The target is a bacterial N-formylglutamate amidohydrolase.

Target sequence: MSPELVLSCEHGGNRVPARYRNVLRGAEAALASHRGLDQGAAQLARQAARALGAPLVLSTTTRLLVDANRSHDNPGCFSEWTRGLPAAERERLLERYWRPHRLAVEQAVVAKGRRRVLHLSVHSFTPVWKGVQRDVDVGLLYDPARRLERAFVDAWLAELAASRPDLRLRRNRPYRGTSDGLTTALRQRFAPARYLGVELEVSQQLTLGPAAPWARLRRELVRSLGRALAR

Starting binder: MSKRVKIDIGGFVIETDSDGLEEFLRMLSKMGISDTFIKRVIDAIKELLSNDSGSSREVIIEEVKDDDDDDDDDGERYVVRITIFEDDD

Modelled complex:
């Protein structure tokens, strides 16, 4: 039976709540950059959710406050602007902006009952990192040890390669699918046959590029995702 | 055809078909948000759905915290934005 789709987007905006505006004073350039949000990811996630009738859990609060795609004990969960806050304030950030997102995604999986779920976490990444151009247009991040995740990724990449042979399609690039993140955490809570955790990473060279090519890519990503789910 | 509901709670956004929405919202009690707040959100959504039209509503819901030592108010205020729309496909 085809897996049910659940979508999430952890870095969908760069909003700064009024309470934390002074904390992030001086972070304006970072907020506008890939450090503050995954530019284009929310647009893609919403389009996919609407076209495929899937639930979407999305955060528009900047990752510079607290990063919902990191475990709470990961040093990278807090930015250079927030890691020095009093412990009570860091706990407030977790309870207000981190935990609601992560629990809502978990509950969306639980709500599917015994049905198999494909959880797709939608991201974008900077094409140049520490002076190095990344050789990735679209990456699918997954756990290679999990047969059902491999099979889904194989199916989706086949659809994309057939329609868009021009794209640099990669497995587990620019990041490993087993690194700390929401999909890694949820794999620990659900059986491999029940939960497939995949991250989609689109290069910001594309999401910030010309509007028409980006719109065509979004349509193809949504179409091919639907085809892959139907297999 | 199910309507879609978008709920924005201070930058935390849930978008889903109206059929699955109550289960999503009951999850919010695990975030430390009271059952009373959740019920008020659910009731507001049901009201909007019963009007059988595309609409958007802003609801201000206050939730009082037990202890608040900073300069902010004693209670926590949420602006909840609810949008009802139909699927295009």
């Amino acid at each position: 039976m085809s897996p049910e789709l659940v979508l999430s987007c952890e870095h969908g905006g760069n909003r700064v709540p009024a309470r934390y505006r002074n904390v992030l004073r001086g972070a304006e350039a970072a907020l506008a950059s890939h450090r503050g949000l995954d530019q284009g990811a929310a647009q893609l996630a919403r389009q996919a959710a609407r076209a495929l009738g899937a639930p979407l859990v999305l955060s528009t609060t900047t990752r510079l406050l607290v990063d919902a795609n990191r475990s709470h004990d990961n040093p990278g969960c807090f930015s250079e602007w927030t890691r020095g806050l009093p412990a009570a304030e860091r706990e407030r950030l977790l309870e207000r902006y981190w935990r609601p997102h992560r629990l809502a995604v978990e509950q969306a999986v639980v709500a599917k009952g015994r049905r198999r779920v494909l959880h797709l976490s939608v991201h974008s990444f900077t094409p140049v990192w520490k002076g190095v151009q990344r050789d990735v247009d679209v990456g699918l991040l997954y756990d290679p040890a999990r047969r059902l995740e491999r099979a889904f990724v194989d199916a989706w990449l086949a659809e994309l390669a057939a329609s868009r042979p021009d794209l640099r399609l990669r497995r587990n690039r620019p990041y490993r699918g087993t690194s700390d993140g929401l999909t890694t955490a949820l794999r620990q809570r659900f059986a491999p046959a029940r939960y497939l955790g995949v991250e989609l990473e689109v290069s910001q060279q594309l999401t910030l590029g010309p509007a028409a090519p980006w719109a065509r890519l979004r349509r193809e990503l949504v179409r091919s995702l639907g085809r892959a789910l139907a297999r | 055809m199910s309507k879609r509901v978008k709920i924005d709670i201070g930058g935390f956004v849930i978008e889903t078909d109206s059929d699955g929405l109550e289960e999503f919202l009951r999850m919010l009690s695990k975030m430390g948000i009271s059952d009373t707040f959740i019920k008020r959100v659910i009731d507001a959504i049901k009201e909007l759905l019963s009007n059988d039209s595309g609409s958007s509503r802003e609801v201000i819901i206050e939730e009082v915290k037990d202890d608040d030592d900073d300069d902010d108010d004693d209670g926590e205020r949420y602006v909840v934005r609810i949008t009802i729309f139909e699927d295009d496909d």

Every structure and outcome here is a computed prediction of how the two proteins meet, and none has been measured.

## Candidate 1

Should we expect V13A/E15T to boost binding?

Result: No, a steep decline is predicted, and no reliable complex emerges. In the starting binder, V13 and E15 lie on strand 2 and form backbone hydrogen bonds with the target's L58 and L56. V13 also rests against target L58, while E15 makes a salt bridge with target R50. The changes remove hydrophobic bulk and a negative charge together, so either could be responsible. The starting design remains the running best.

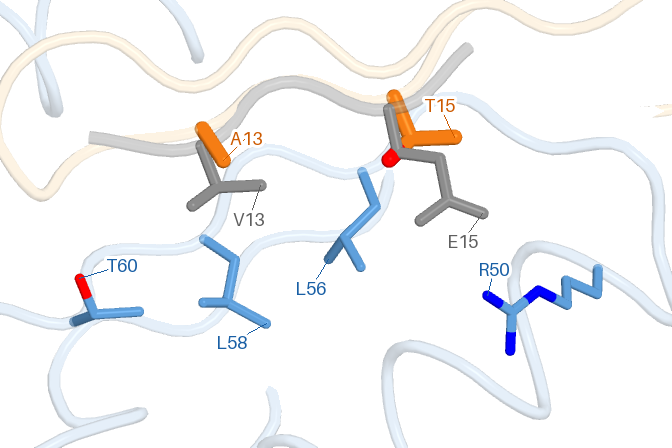
V13A/E15T beside target R50, L56, L58 and T60, with old side chains in gray, new ones in orange and target residues in blue. Each close-up shows one of several predicted models, with close polar atoms joined by dashes; the discussion ignores those that don't recur across predictions.

## Candidate 2

How does E23P/D67I affect complex formation?

Result: Complex formation is predicted to be favoured. Binder position 23, in helix 1, touches target A111 as either glutamate or proline, and loop position 67 has no lasting contact before or after. The binder's F24 now also reaches target A104. Proline may seat the helix better on this nonpolar patch, though neither change is tested alone. Both carry forward into the new running best.

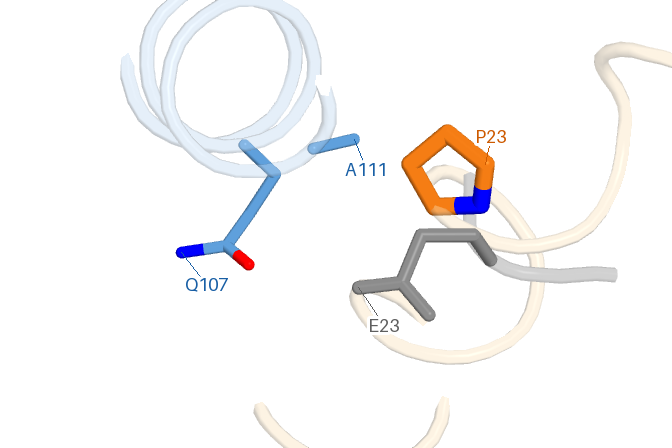
E23P with target Q107 and A111.

## Candidate 3

Could V13I/E76D cost the binder some of its grip?

Result: No, the predicted grip stays about as before. Binder I13 keeps the backbone bond and side-chain contact with target L58 and extends to T60. On strand 4, the shorter D76 gives up the salt bridges that E76 makes with target R92 and R96. Gains and losses may cancel, or neither may matter much. The running best stands.

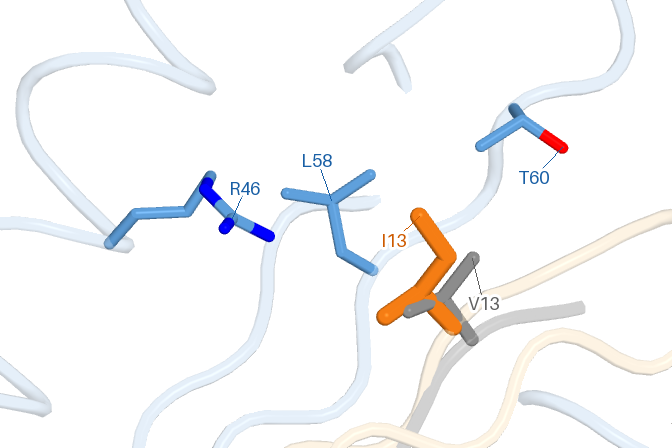
V13I with target R46, L58 and T60.

## Candidate 4

If the E15K variant were made, would it lose grip on the target?

Result: Yes, its grip is predicted to loosen drastically, leaving no dependable binding arrangement. Lysine puts a positive charge where the binder's glutamate pairs with target R50, with target R46 also nearby. Attraction probably turns into repulsion, right beside the backbone bond to target L56. The running best keeps E15.

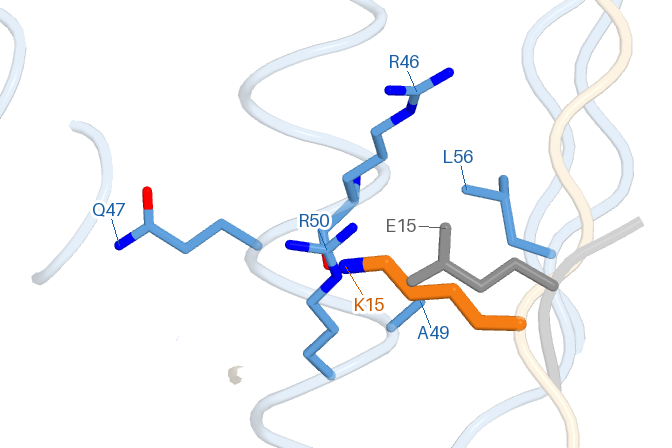
E15K laid onto the earlier design's pose, with target R46, R50 and L56.

## Candidate 5

Should we expect E15I to strengthen binding?

Result: No, expect a decline in the modelled binding. Isoleucine suits a strand, and it keeps the backbone bond to target L56 while leaning on that leucine. However, the salt bridge to target R50 is gone, and the binder's F12, T16 and F24 each lose some packing. Neutral isoleucine does less harm than lysine, which suggests that charge matters here. E15 stays.

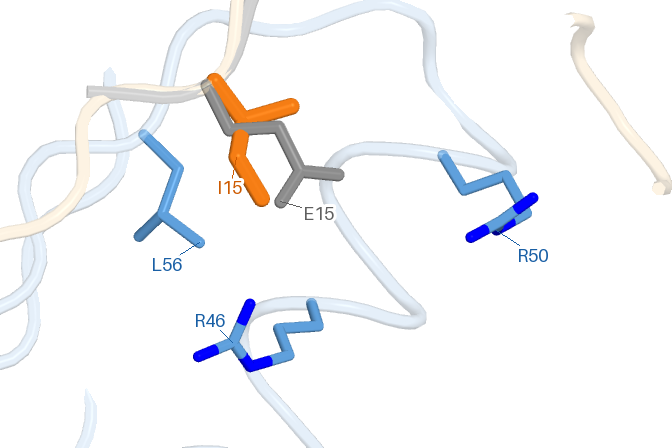
E15I with target R46, R50 and L56.

## Candidate 6

What does E76D/D87E do to complex formation?

Result: It is predicted to leave complex formation essentially unaffected. This time the binder's D76 holds the salt bridges to target R92 and R96. Further along strand 4, the longer E87 lies against target R50, which D87 only grazes. D76 has now appeared with and without its bridges to similar effect, so they may contribute little. Neither change is kept.

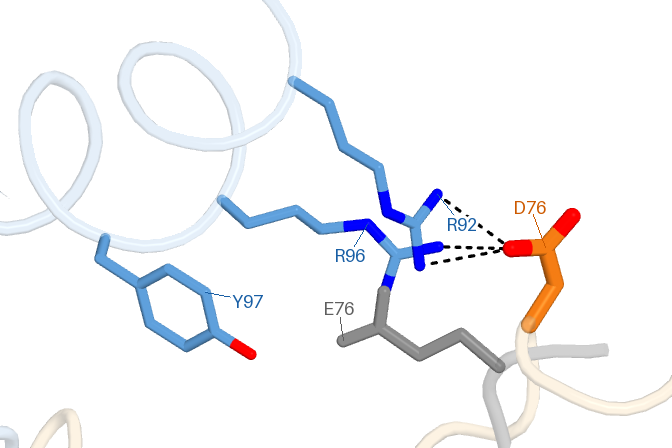
E76D with target R92, R96 and Y97.

## Candidate 7

Could G10D/G11K/T16K weaken the binder's hold?

Result: Yes, the predicted hold weakens severely, and the model finds no convincing complex. In the running best, the loop before strand 2 hydrogen-bonds through its backbone, G10 to target R15 and G11 to target T60, while binder T16 sits against target P55. A lysine at 11 may crowd this close approach, but the effects of the changes cannot be separated. All are dropped.

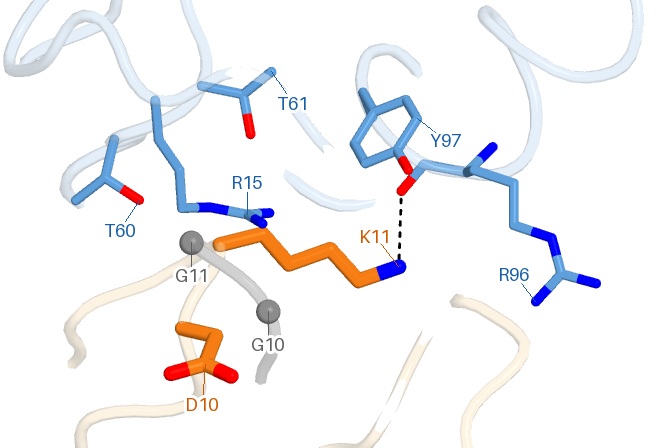
G10D/G11K with target R15, T60, T61, R96 and Y97.

## Candidate 8

Would a K30E variant lose grip on the target?

Result: No, its computed grip is about the same. The binder's K30, in helix 1, only brushes target L103 and Q107, whereas E30 settles against L103. Binder R26 gains a hydrogen bond to target Q107, and binder E76 loses its bridge to target R92. Position 30 seems fairly indifferent to the sign of its charge. The running best is unchanged.

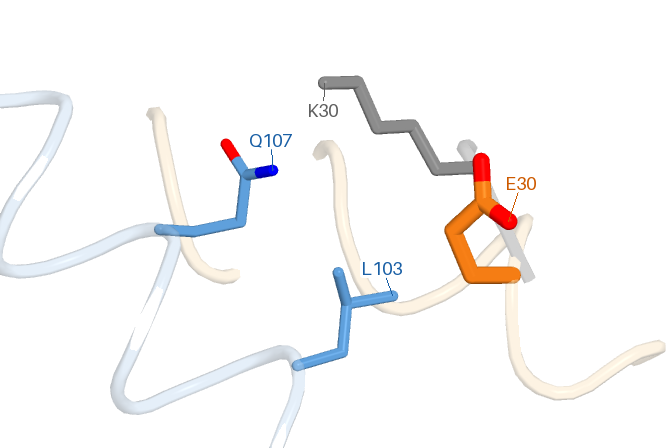
K30E with target L103 and Q107.

## Candidate 9

Should we expect V13F/E15W/P23L to improve binding?

Result: No, a sharp decline is predicted, with no trustworthy placement of the binder. Large aromatic rings replace the binder side chains that meet target L58 and R50, and leucine replaces the proline beside target A111. Losing E15's charge is a likely contributor, given the earlier single changes there. The rings may also obstruct strand pairing, but that is not isolated. Nothing carries forward.

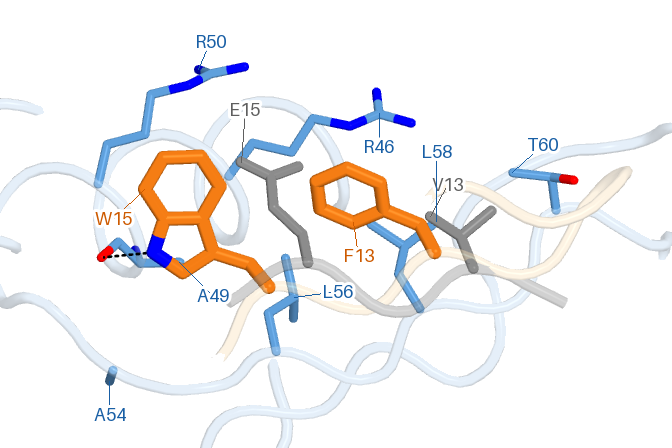
V13F/E15W with target R46, R50, L56 and L58.

## Candidate 10

How does complex formation respond to R4L/K30R/E76N?

Result: It is predicted to be strongly disfavoured. The binder's R4, on strand 1, hydrogen-bonds to the backbone of target A54. Leucine cannot do this and only skims target R50. Binder R30 rests on target L103, while neutral N76 loses the bridges to target R92 and R96. Candidate 3 loses those bridges at no overall cost, so suspicion falls on R4L, without proof. The running best stands.

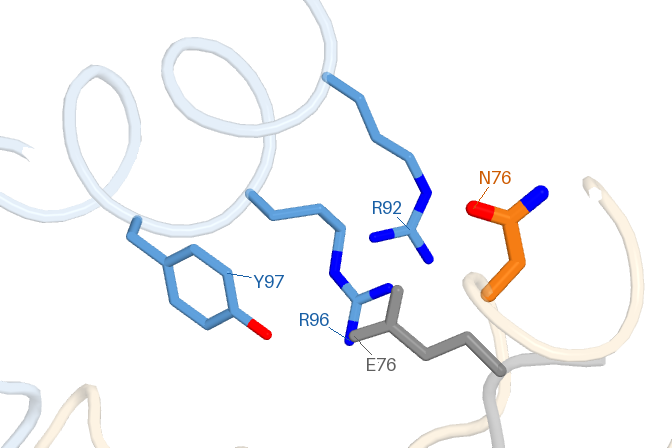
E76N with target R92, R96 and Y97.

## Candidate 11

Could F24N cost the binder some of its grip?

Result: Yes, the grip is predicted to loosen. The binder's F24 reaches from helix 1 into a hydrophobic patch formed by target P55, V57, A104 and A108. Small, polar asparagine makes only glancing contact with target A104 and Q107. Binder P23 also leaves target A111, and binder G10 loses its bond to target R15. The ring probably anchors the helix, and F24 is retained.

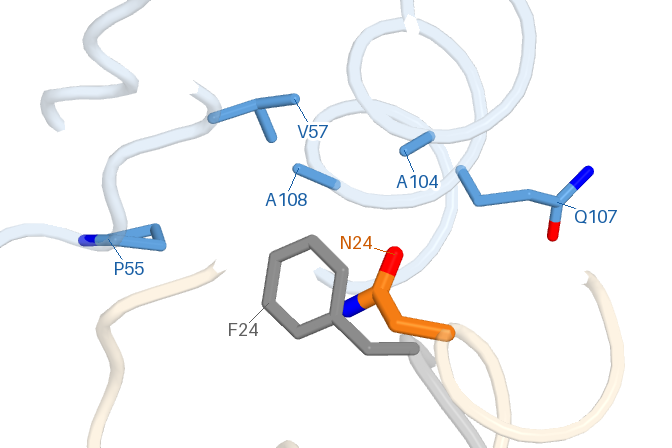
F24N with target P55, V57, A104, Q107 and A108.

## Candidate 12

If R4E/V13I/E76D were made, would its hold on the target slip?

Result: Yes, its predicted hold slips badly, and no credible complex forms. V13I/E76D is about neutral on this same running best in candidate 3, so the comparison singles out R4E. Glutamate cannot donate the hydrogen bond that arginine offers to the backbone of target A54. Leucine cannot either, so losing that bond is an explanation that fits both variants. The binder keeps R4.

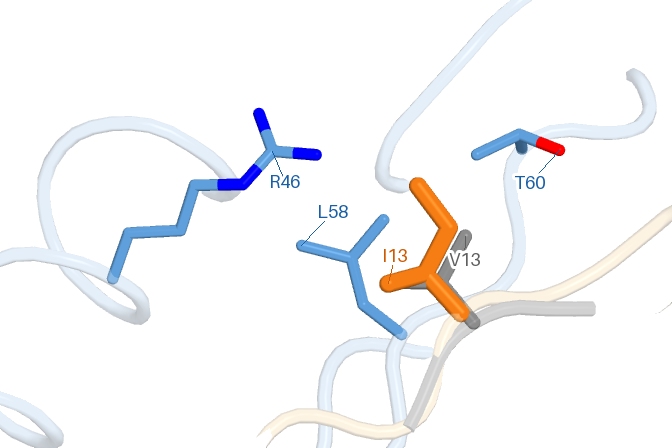
V13I with target R46, L58 and T60.

## Candidate 13

Should we expect D89Y to boost binding?

Result: No, expect little change in predicted binding. The binder's last residue makes no sustained contact with the target as aspartate or tyrosine, so the ring adds nothing evident. Binder E76 loses its bridges to target R92 and R96, another sign that they may be dispensable. The change is not kept.

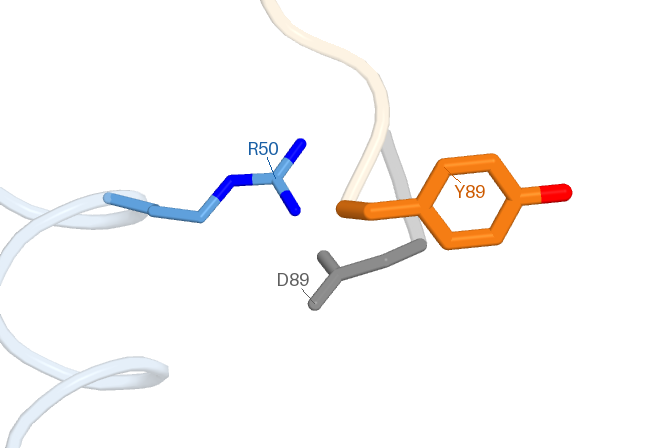
D89Y with target R50.

## Candidate 14

What is the effect of G10N on complex formation?

Result: Complex formation is predicted to be favoured. Binder N10 keeps glycine's backbone bond to target R15. Nearby, binder F12 gains contact with target V57, while binder E76 trades its bridge to target R92 for hydrogen bonds with R96 and Y97. Asparagine adopts many of the turn conformations open to glycine and may steady this loop, although its own contacts do not explain the gain. G10N joins the running best.

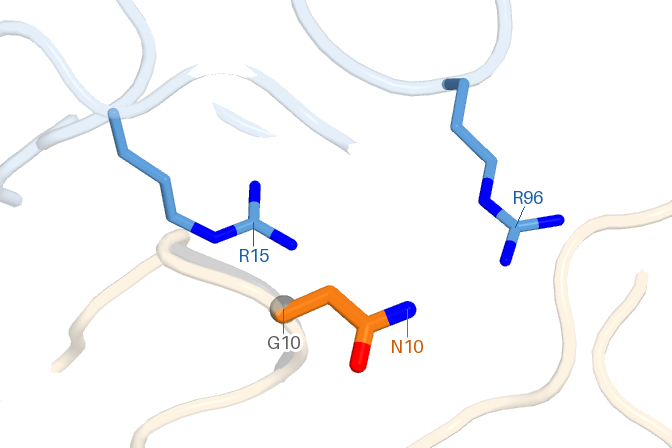
G10N with target R15 and R96.

## Candidate 15

Could F12L/M31I/D87V loosen the binder's grip?

Result: No, the modelled grip tightens. On strand 2, binder L12 keeps phenylalanine's contacts with target P100 and H101 but gives up V57 and A104. Binder I31 touches target P100 as methionine does, and binder V87 gains a contact with target R50. Helix 1 also engages more, with binder P23 reaching target A108, R26 reaching Q107 and M27 reaching P100. Smaller hydrophobic side chains may let the helix settle closer, but no single change can take the credit. All enter the running best.

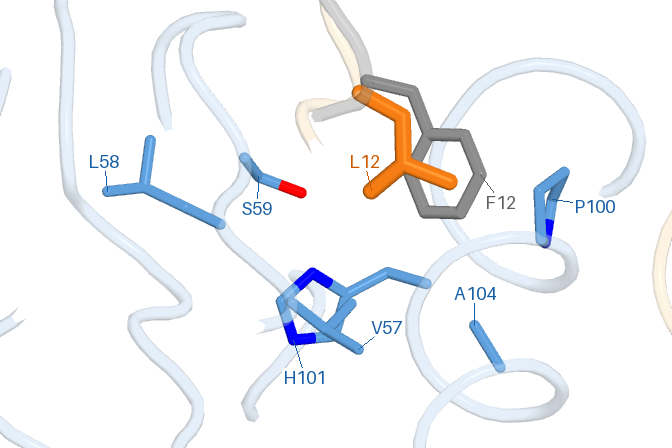
F12L with target V57, P100, H101 and A104.

## Candidate 16

Would a K6E/R57K variant lose any grip?

Result: No, its grip is predicted to stay much the same. The binder's K6, on strand 1, has no consistent partner in the running best, whereas E6 forms a salt bridge with target R46. Binder position 57 makes no lasting contact with either side chain. The new bridge may be too exposed to water to add much. Neither change is adopted.

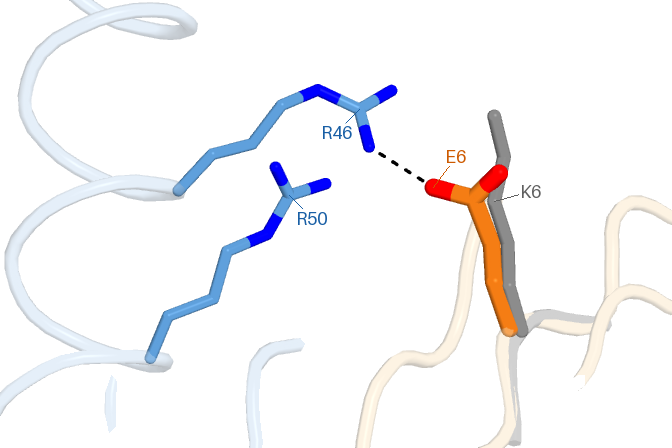
K6E with target R46 and R50.

## Candidate 17

Should we expect D17P/K30E/G75D to strengthen binding?

Result: No, expect the computed binding to stay about level. The binder's P17 lightly touches target G53, A54 and P55, where D17 only skims G53. Binder E30 keeps contact with target R99 and L103 and hydrogen-bonds to Q107. Binder D75, replacing a loop glycine without stable contacts, forms a salt bridge with target R19 and hydrogen bonds with R92, R96 and Y97. The contacts do not explain why this brings no gain. The running best stands.

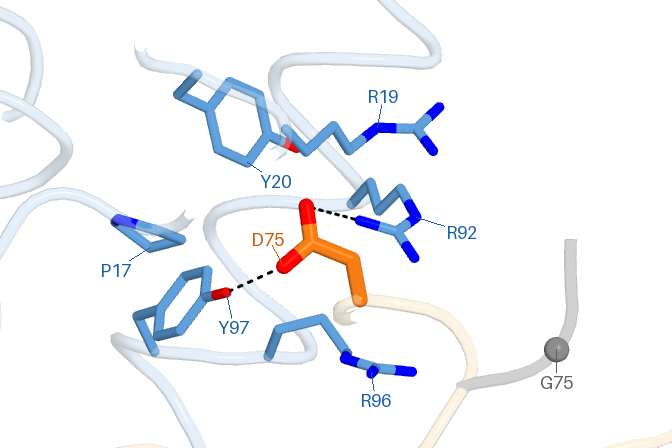
G75D, with the old binder laid onto the new pose, beside target R19, R92, R96 and Y97.

## What the target wants

The best design overall is candidate 15, which carries G10N/F12L/E23P/M31I/D67I/D87V. It is predicted to bind far better than the starting design, and its interface is modelled with confidence.

Final binder: MSKRVKIDINGLVIETDSDGLEPFLRMLSKIGISDTFIKRVIDAIKELLSNDSGSSREVIIEEVKDIDDDDDDDGERYVVRITIFEVDD

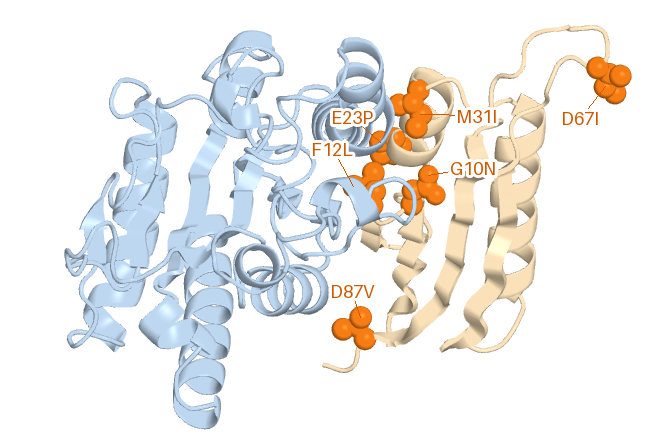
The whole final complex, with the target in pale blue, the binder in pale orange and side chains that differ from the start as orange spheres.

The predictions favour a binder that pairs its backbone with the target's L56, L58 and T60. Along that stretch, they favour glutamate at binder position 15, facing target R46 and R50, and valine or isoleucine at 13, against target L58. Arginine at binder position 4 matters too, probably through its bond to the backbone of target A54. In the loop, asparagine is preferred to glycine at 10, and glycine remains the cautious choice at 11.

They also favour hydrophobic cover for the target's helix from P100 to A111. Binder F24 is the likely anchor, flanked by P23, M27, I31 and L12, while V87 lies against target R50. Of these, only position 24 is tested alone, and the changes at 12, 23, 31 and 87 are supported only in combination.

The predictions argue against removing or reversing the charge at binder position 15, replacing R4, or putting a small polar residue at 24. Candidates that add or remove salt bridges at binder positions 6, 75 and 76 often come out level, so extra charge pairs at those edges are not in themselves expected to strengthen binding.